Target, a putative zinc ribbon domain-containing protein from Lactobacillales: MAQKVFCQSCGMPLQNKADFGTNKDGSFSTEYCSYCYLNGEFVDPNATVASMIAVGEKGIEQNPQMGKITKFFLKKMYPMQVKNLKRWK

Starting nanobody, numbered sequentially along the chain: QVQLQESGGGLVQAGGSLRLSCTTSGFSIFARYMSWFRQAPGEEREFVGAISIRSGVTDYADSVEGRFTISRDNAKNTFYLQMNSLKTEDTAVYYCARNDLFFSSGYTEKNYNVWGQGTQVTVSS

All structures and binding outcomes were predicted from computer models, not measured.

## Trial 1

Gly106Ala + Tyr107Lys, in the binder's CDR3, scored far below the starting design. Tyr107 had rested against target Asn16 and Ala18 and hydrogen-bonded to the Ala18 backbone, whereas lysine kept only Asn16. Position 106 stayed marginal, making the lost tyrosine the likelier cause.

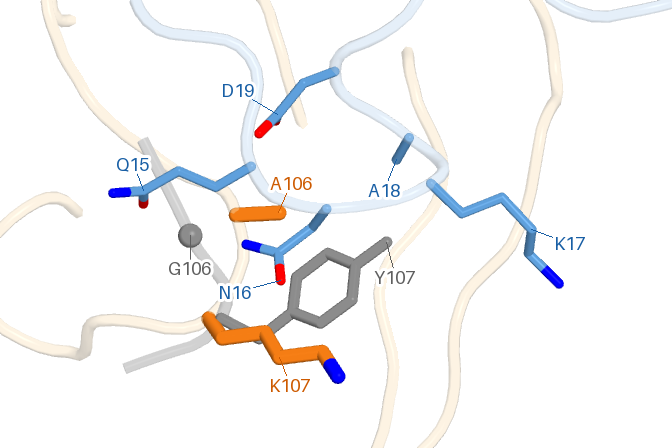
Gly106Ala + Tyr107Lys near target Asn16, Ala18 and Asp19, with old side chains gray, new ones orange and target residues blue. Throughout, dashed lines are the polar contacts of just the one model drawn; the discussion ignores those that don't recur across predictions.

## Trial 2

Val57Thr, in CDR2, scored level with the starting design, which remained the current lead. Threonine has nearly valine's shape and kept its contacts with target Lys17 and Phe28. The hydroxyl apparently added little.

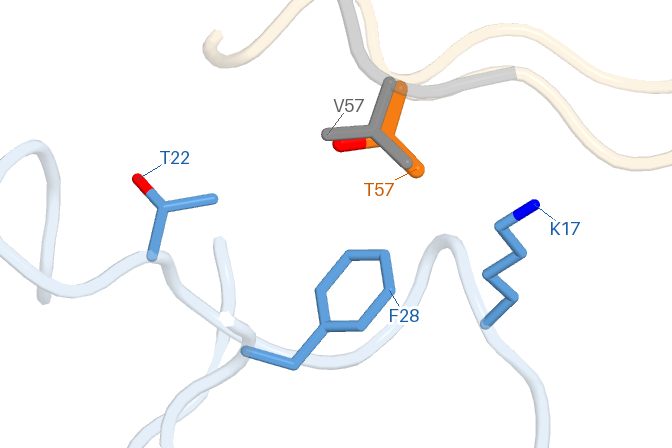
Val57Thr beside target Lys17, Thr22 and Phe28.

## Trial 3

Phe102Trp + Tyr107Ser, both in CDR3, was predicted to bind far worse. The larger ring at 102 reached target Cys10, Tyr35 and Val55 but left Ile60 and Tyr78. Serine at 107 lost target Ala18 and only grazed Asn16. Either change could have contributed.

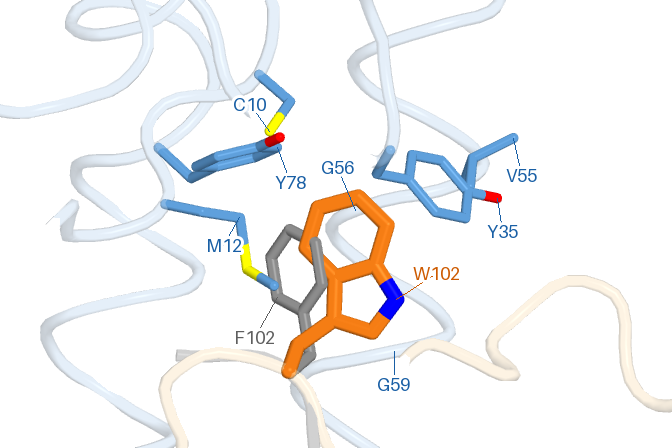
Phe102Trp among target Cys10, Met12, Tyr35, Val55 and Tyr78.

## Trial 4

Val57Thr + Glu109Pro made no appreciable difference to the prediction and was not kept. Threonine again lay against target Lys17 and Phe28, while CDR3 position 109 had no lasting target contact with either side chain.

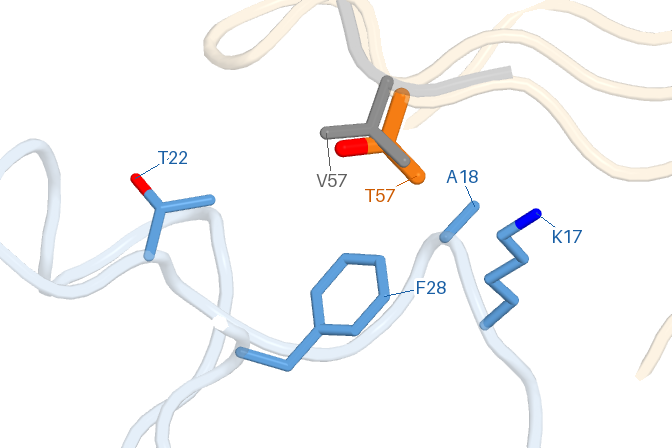
Val57Thr near target Lys17, Ala18 and Phe28.

## Trial 5

Leu101Thr + Tyr107Leu came out behind the current lead. At CDR3 position 101, threonine kept target Asn63 and Pro64 but lost Gln65. Leucine at 107 lost target Ala18, suggesting that a hydrophobic side chain alone could not replace tyrosine's reach and hydrogen bond.

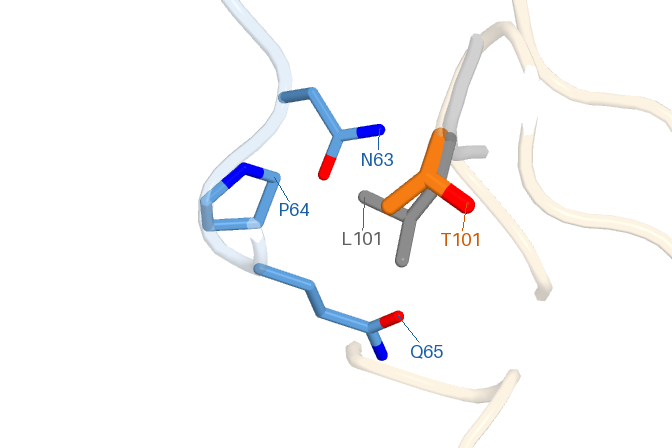
Leu101Thr beside target Asn63, Pro64 and Gln65.

## Trial 6

Ala31Gly + Ser104Asp scored about even with the current lead and was set aside. In CDR3, aspartate hydrogen-bonded to target Asn63, which serine had only brushed. In CDR1, glycine made slight contact with target Tyr35. The added bond brought no net predicted gain.

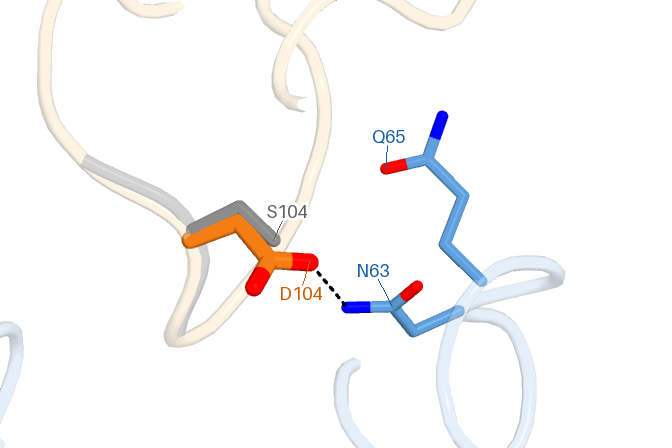
Ser104Asp near target Asn63 and Gln65.

## Trial 7

With Val57Pro + Gly106Gln, the design scored below the current lead. Proline traded target Lys17 for Ala18, and glutamine merely skimmed target Gln15. Binder Arg54 and Tyr107 lost their hydrogen bonds to the target backbone, perhaps because adding proline and removing glycine restricted the loops' shapes.

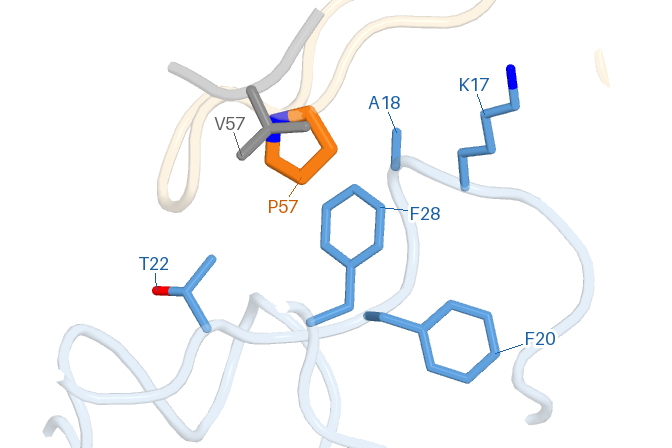
Val57Pro beside target Lys17, Ala18 and Phe28.

## Trial 8

Ile29Glu + Phe103Leu was predicted to bind better and became the current lead. In CDR1, isoleucine had scarcely reached target Tyr35, whereas glutamate formed a salt bridge with target Lys58. In CDR3, leucine met target Met12 and Ile60, giving up phenylalanine's wider spread over Gly11, Pro13, Met66, Leu74 and Tyr78. The charge pair was a plausible source of the gain, but neither change was tested alone.

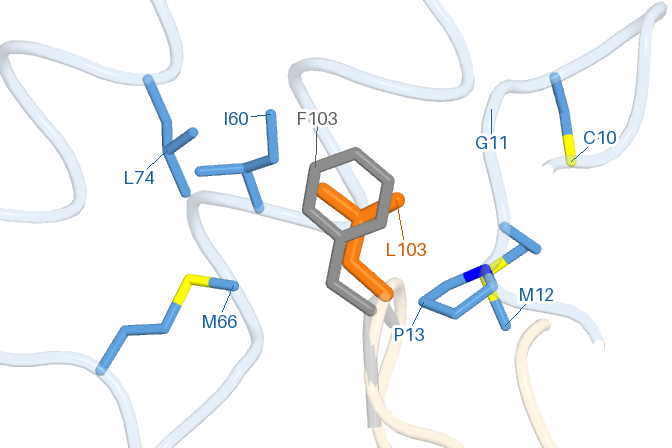
Phe103Leu among target Met12, Pro13, Ile60, Met66 and Leu74.

## Trial 9

Tyr107Thr scored below the new lead. The short threonine lost both the contact with target Ala18 and the hydrogen bond to its backbone, and hardly reached Asn16. This single change showed that tyrosine itself mattered to the prediction, probably because its long ring could span the gap.

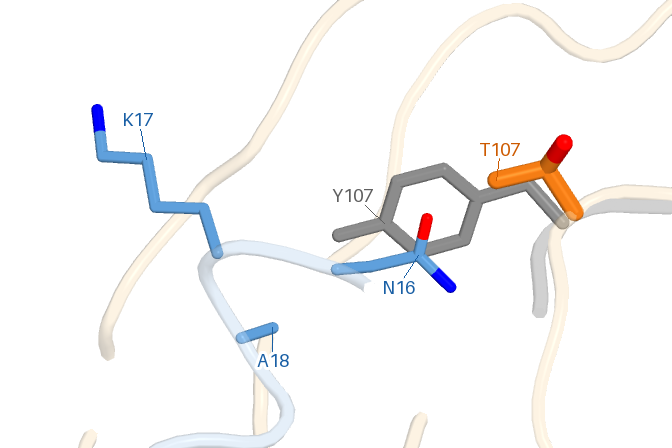
Tyr107Thr near target Asn16, Lys17 and Ala18.

## Trial 10

Ser105Tyr + Gly106His, in CDR3, came out behind in the prediction. Tyrosine gained hydrogen bonds to target Lys4 and Asn16 but gave up serine's bond to the Pro13 backbone, while histidine stayed peripheral. Neighbouring binder Tyr107 lost its hold on target Ala18, suggesting that the added bulk displaced it.

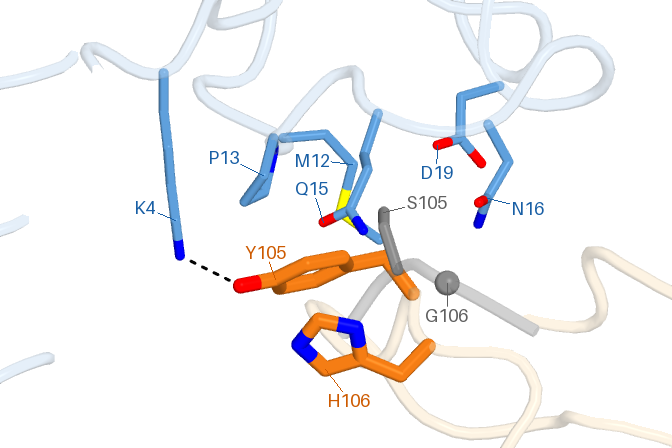
Ser105Tyr + Gly106His near target Lys4, Pro13, Gln15 and Asn16.

## Trial 11

Leu101His + Tyr112Gln, also in CDR3, was predicted to bind worse. Histidine preserved the contacts with target Asn63, Pro64 and Gln65, and position 112 lost a faint touch on Gln65. Over in CDR1, binder Tyr33 lost target Ala18 and its hydrogen bond to Asp19, so the cost may have been indirect.

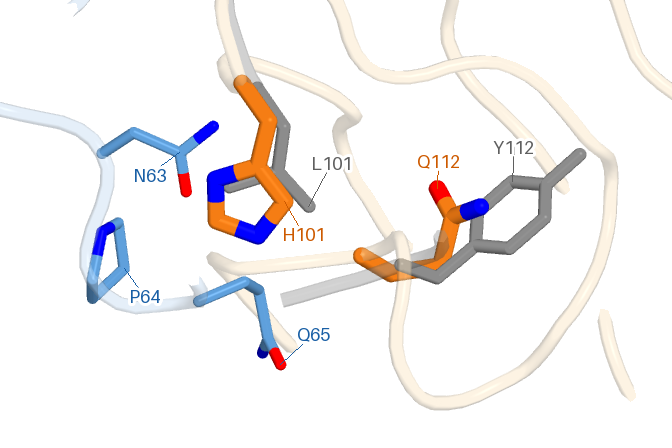
Leu101His + Tyr112Gln near target Asn63, Pro64 and Gln65.

## Trial 12

Ser52Asn + Ser104Thr roughly tied with the current lead and was not carried forward. The longer asparagine in CDR2 hydrogen-bonded to target Ser34 and the Ala18 backbone, while threonine remained marginal. Binder Leu103 lost contact with target Met12 and binder Tyr107 stopped resting on Ala18, possibly offsetting the new bonds.

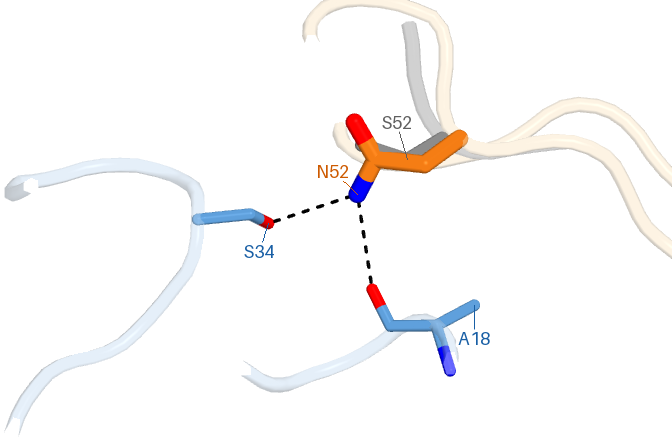
Ser52Asn beside target Ala18 and Ser34.

## Trial 13

Leu101Gly + Lys110Glu came out ahead and became the current lead. Glycine largely withdrew from target Asn63, Pro64 and Gln65. The backbone hydrogen bond to Gln65 passed from binder position 110 to Asn111, and binder Phe102 shifted from target Ile60 and Tyr78 toward Cys10 and Tyr35. Both changed residues lost contact, so the gain may have come from CDR3 settling differently.

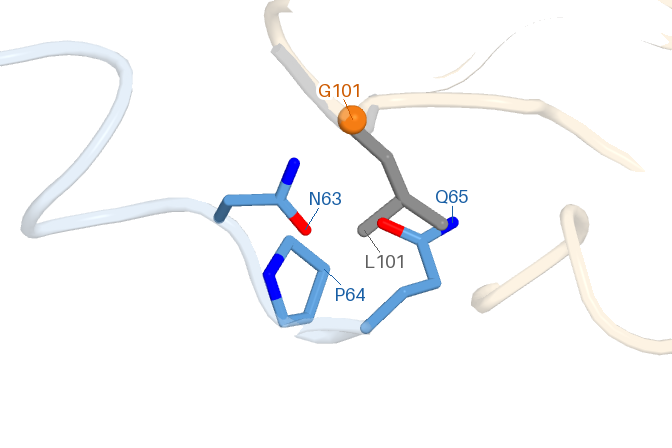
Leu101Gly near target Asn63, Pro64 and Gln65.

## Trial 14

Ser104Ala + Asn111Ser scored below the new lead. Binder Ser104 had by now acquired a hydrogen bond to target Asn63, which disappeared with alanine. Position 111 kept its backbone bond to target Gln65. The missing hydroxyl was a likely cause, though binder Asp59 and Ser105 also lost bonds to the target backbone.

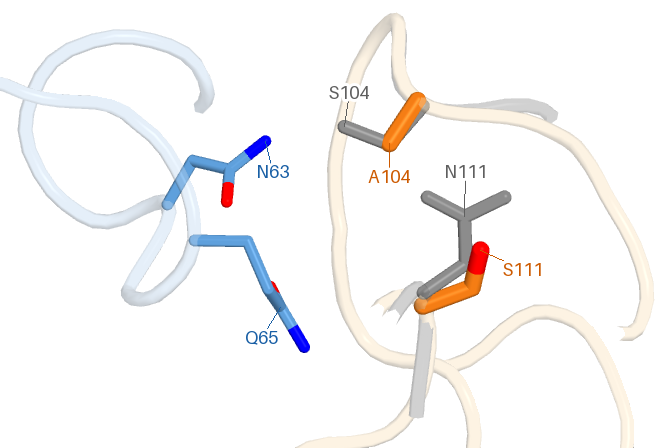
Ser104Ala + Asn111Ser beside target Asn63 and Gln65.

## Trial 15

Ala31Gly + Ser104Ala fell behind in the prediction. Position 31 had no stable target contact before or after, while alanine at 104 again forfeited the hydrogen bond to target Asn63, strengthening the case for a polar group there.

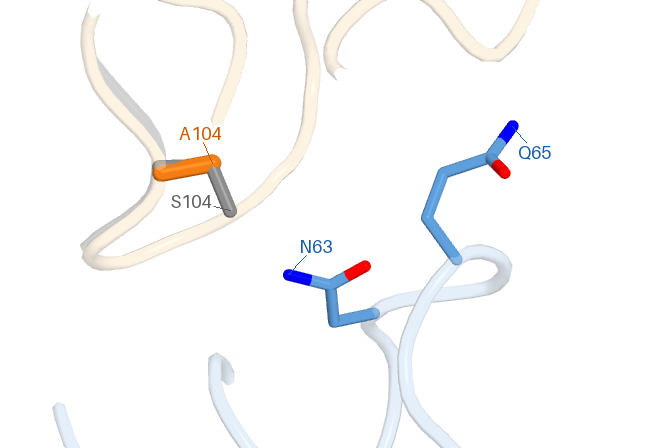
Ser104Ala near target Asn63 and Gln65.

## Trial 16

Ala31Gly alone scored above the current lead and was kept. Neither residue had a lasting target contact, so the contacts did not explain the gain, although glycine may have eased the CDR1 backbone. The result pointed to Ser104Ala as the liability in the previous trial.

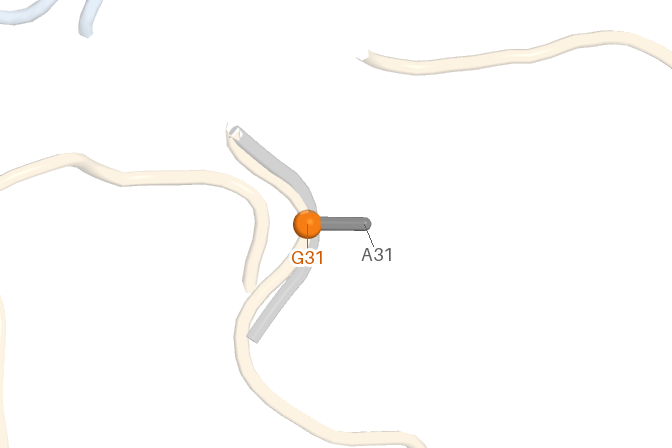
Ala31Gly, with no target residue close enough to be drawn.

## Trial 17

Asp59Asn + Tyr107Asn came out far behind the current lead. In CDR2, aspartate had lain against target Lys17 and hydrogen-bonded to its backbone, and the neutral asparagine did neither. At 107, asparagine lost target Ala18 and only brushed Asn16. Both changes loosened contact with the same stretch of helix, which may explain the size of the drop.

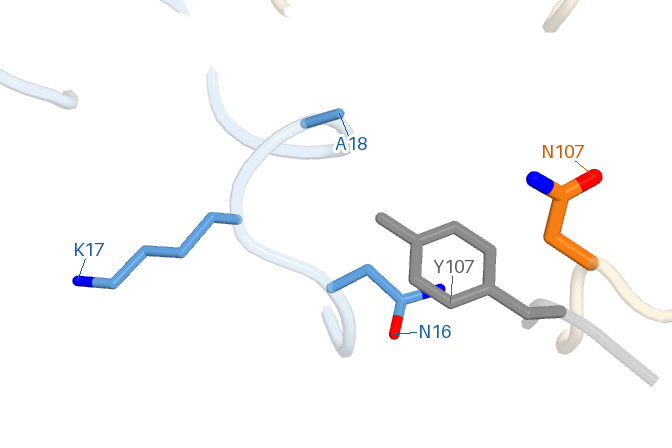
Tyr107Asn near target Asn16, Lys17 and Ala18.

## Final design

The best design came from trial 16 and carried Ile29Glu + Ala31Gly + Leu101Gly + Phe103Leu + Lys110Glu. It was predicted to bind far better than the start, with a confidently modelled interface.

Final sequence: QVQLQESGGGLVQAGGSLRLSCTTSGFSEFGRYMSWFRQAPGEEREFVGAISIRSGVTDYADSVEGRFTISRDNAKNTFYLQMNSLKTEDTAVYYCARNDGFLSSGYTEENYNVWGQGTQVTVSS

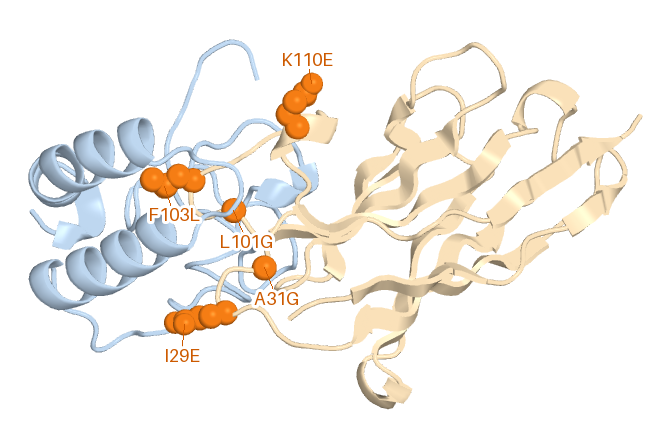
The final complex, with the target pale blue, the binder pale orange and side chains that differ from the start as orange spheres.

## What this target wants

The predictions favored a hydrophobic centre in CDR3, with Phe102 against target Cys10, Met12, Tyr35, Gly56 and Gly59, and Leu103 against Met12, Pro13, Ile60 and Leu74. Beside these, they favored small polar side chains, with Ser104 bonding to target Asn63 and Ser105 to the Pro13 backbone. The clearest preference was for tyrosine at 107, reaching target Asn16 and Ala18.

Charged and polar groups surrounded this centre. In CDR1, Glu29 paired with target Lys58, Phe30 lay against it, and Arg32 and Tyr33 held target Asp19. In CDR2, Arg54 and Asp59 bonded to the target backbone at Tyr35 and Lys17, while valine or threonine suited position 57. Binder positions 30, 32, 33 and 54 were never varied, so their roles rested on the models alone. Glycine was favored at 31, whereas Glu29 with Leu103, and Gly101 with Glu110, were supported only as pairs.

The predictions argued against replacing Tyr107 or putting alanine at 104. Evidence from paired changes also cautioned against bulk at 102, 105 and 106, proline at 57 and asparagine at 59. New hydrogen bonds brought no reliable predicted gain, particularly when established contacts were lost alongside them.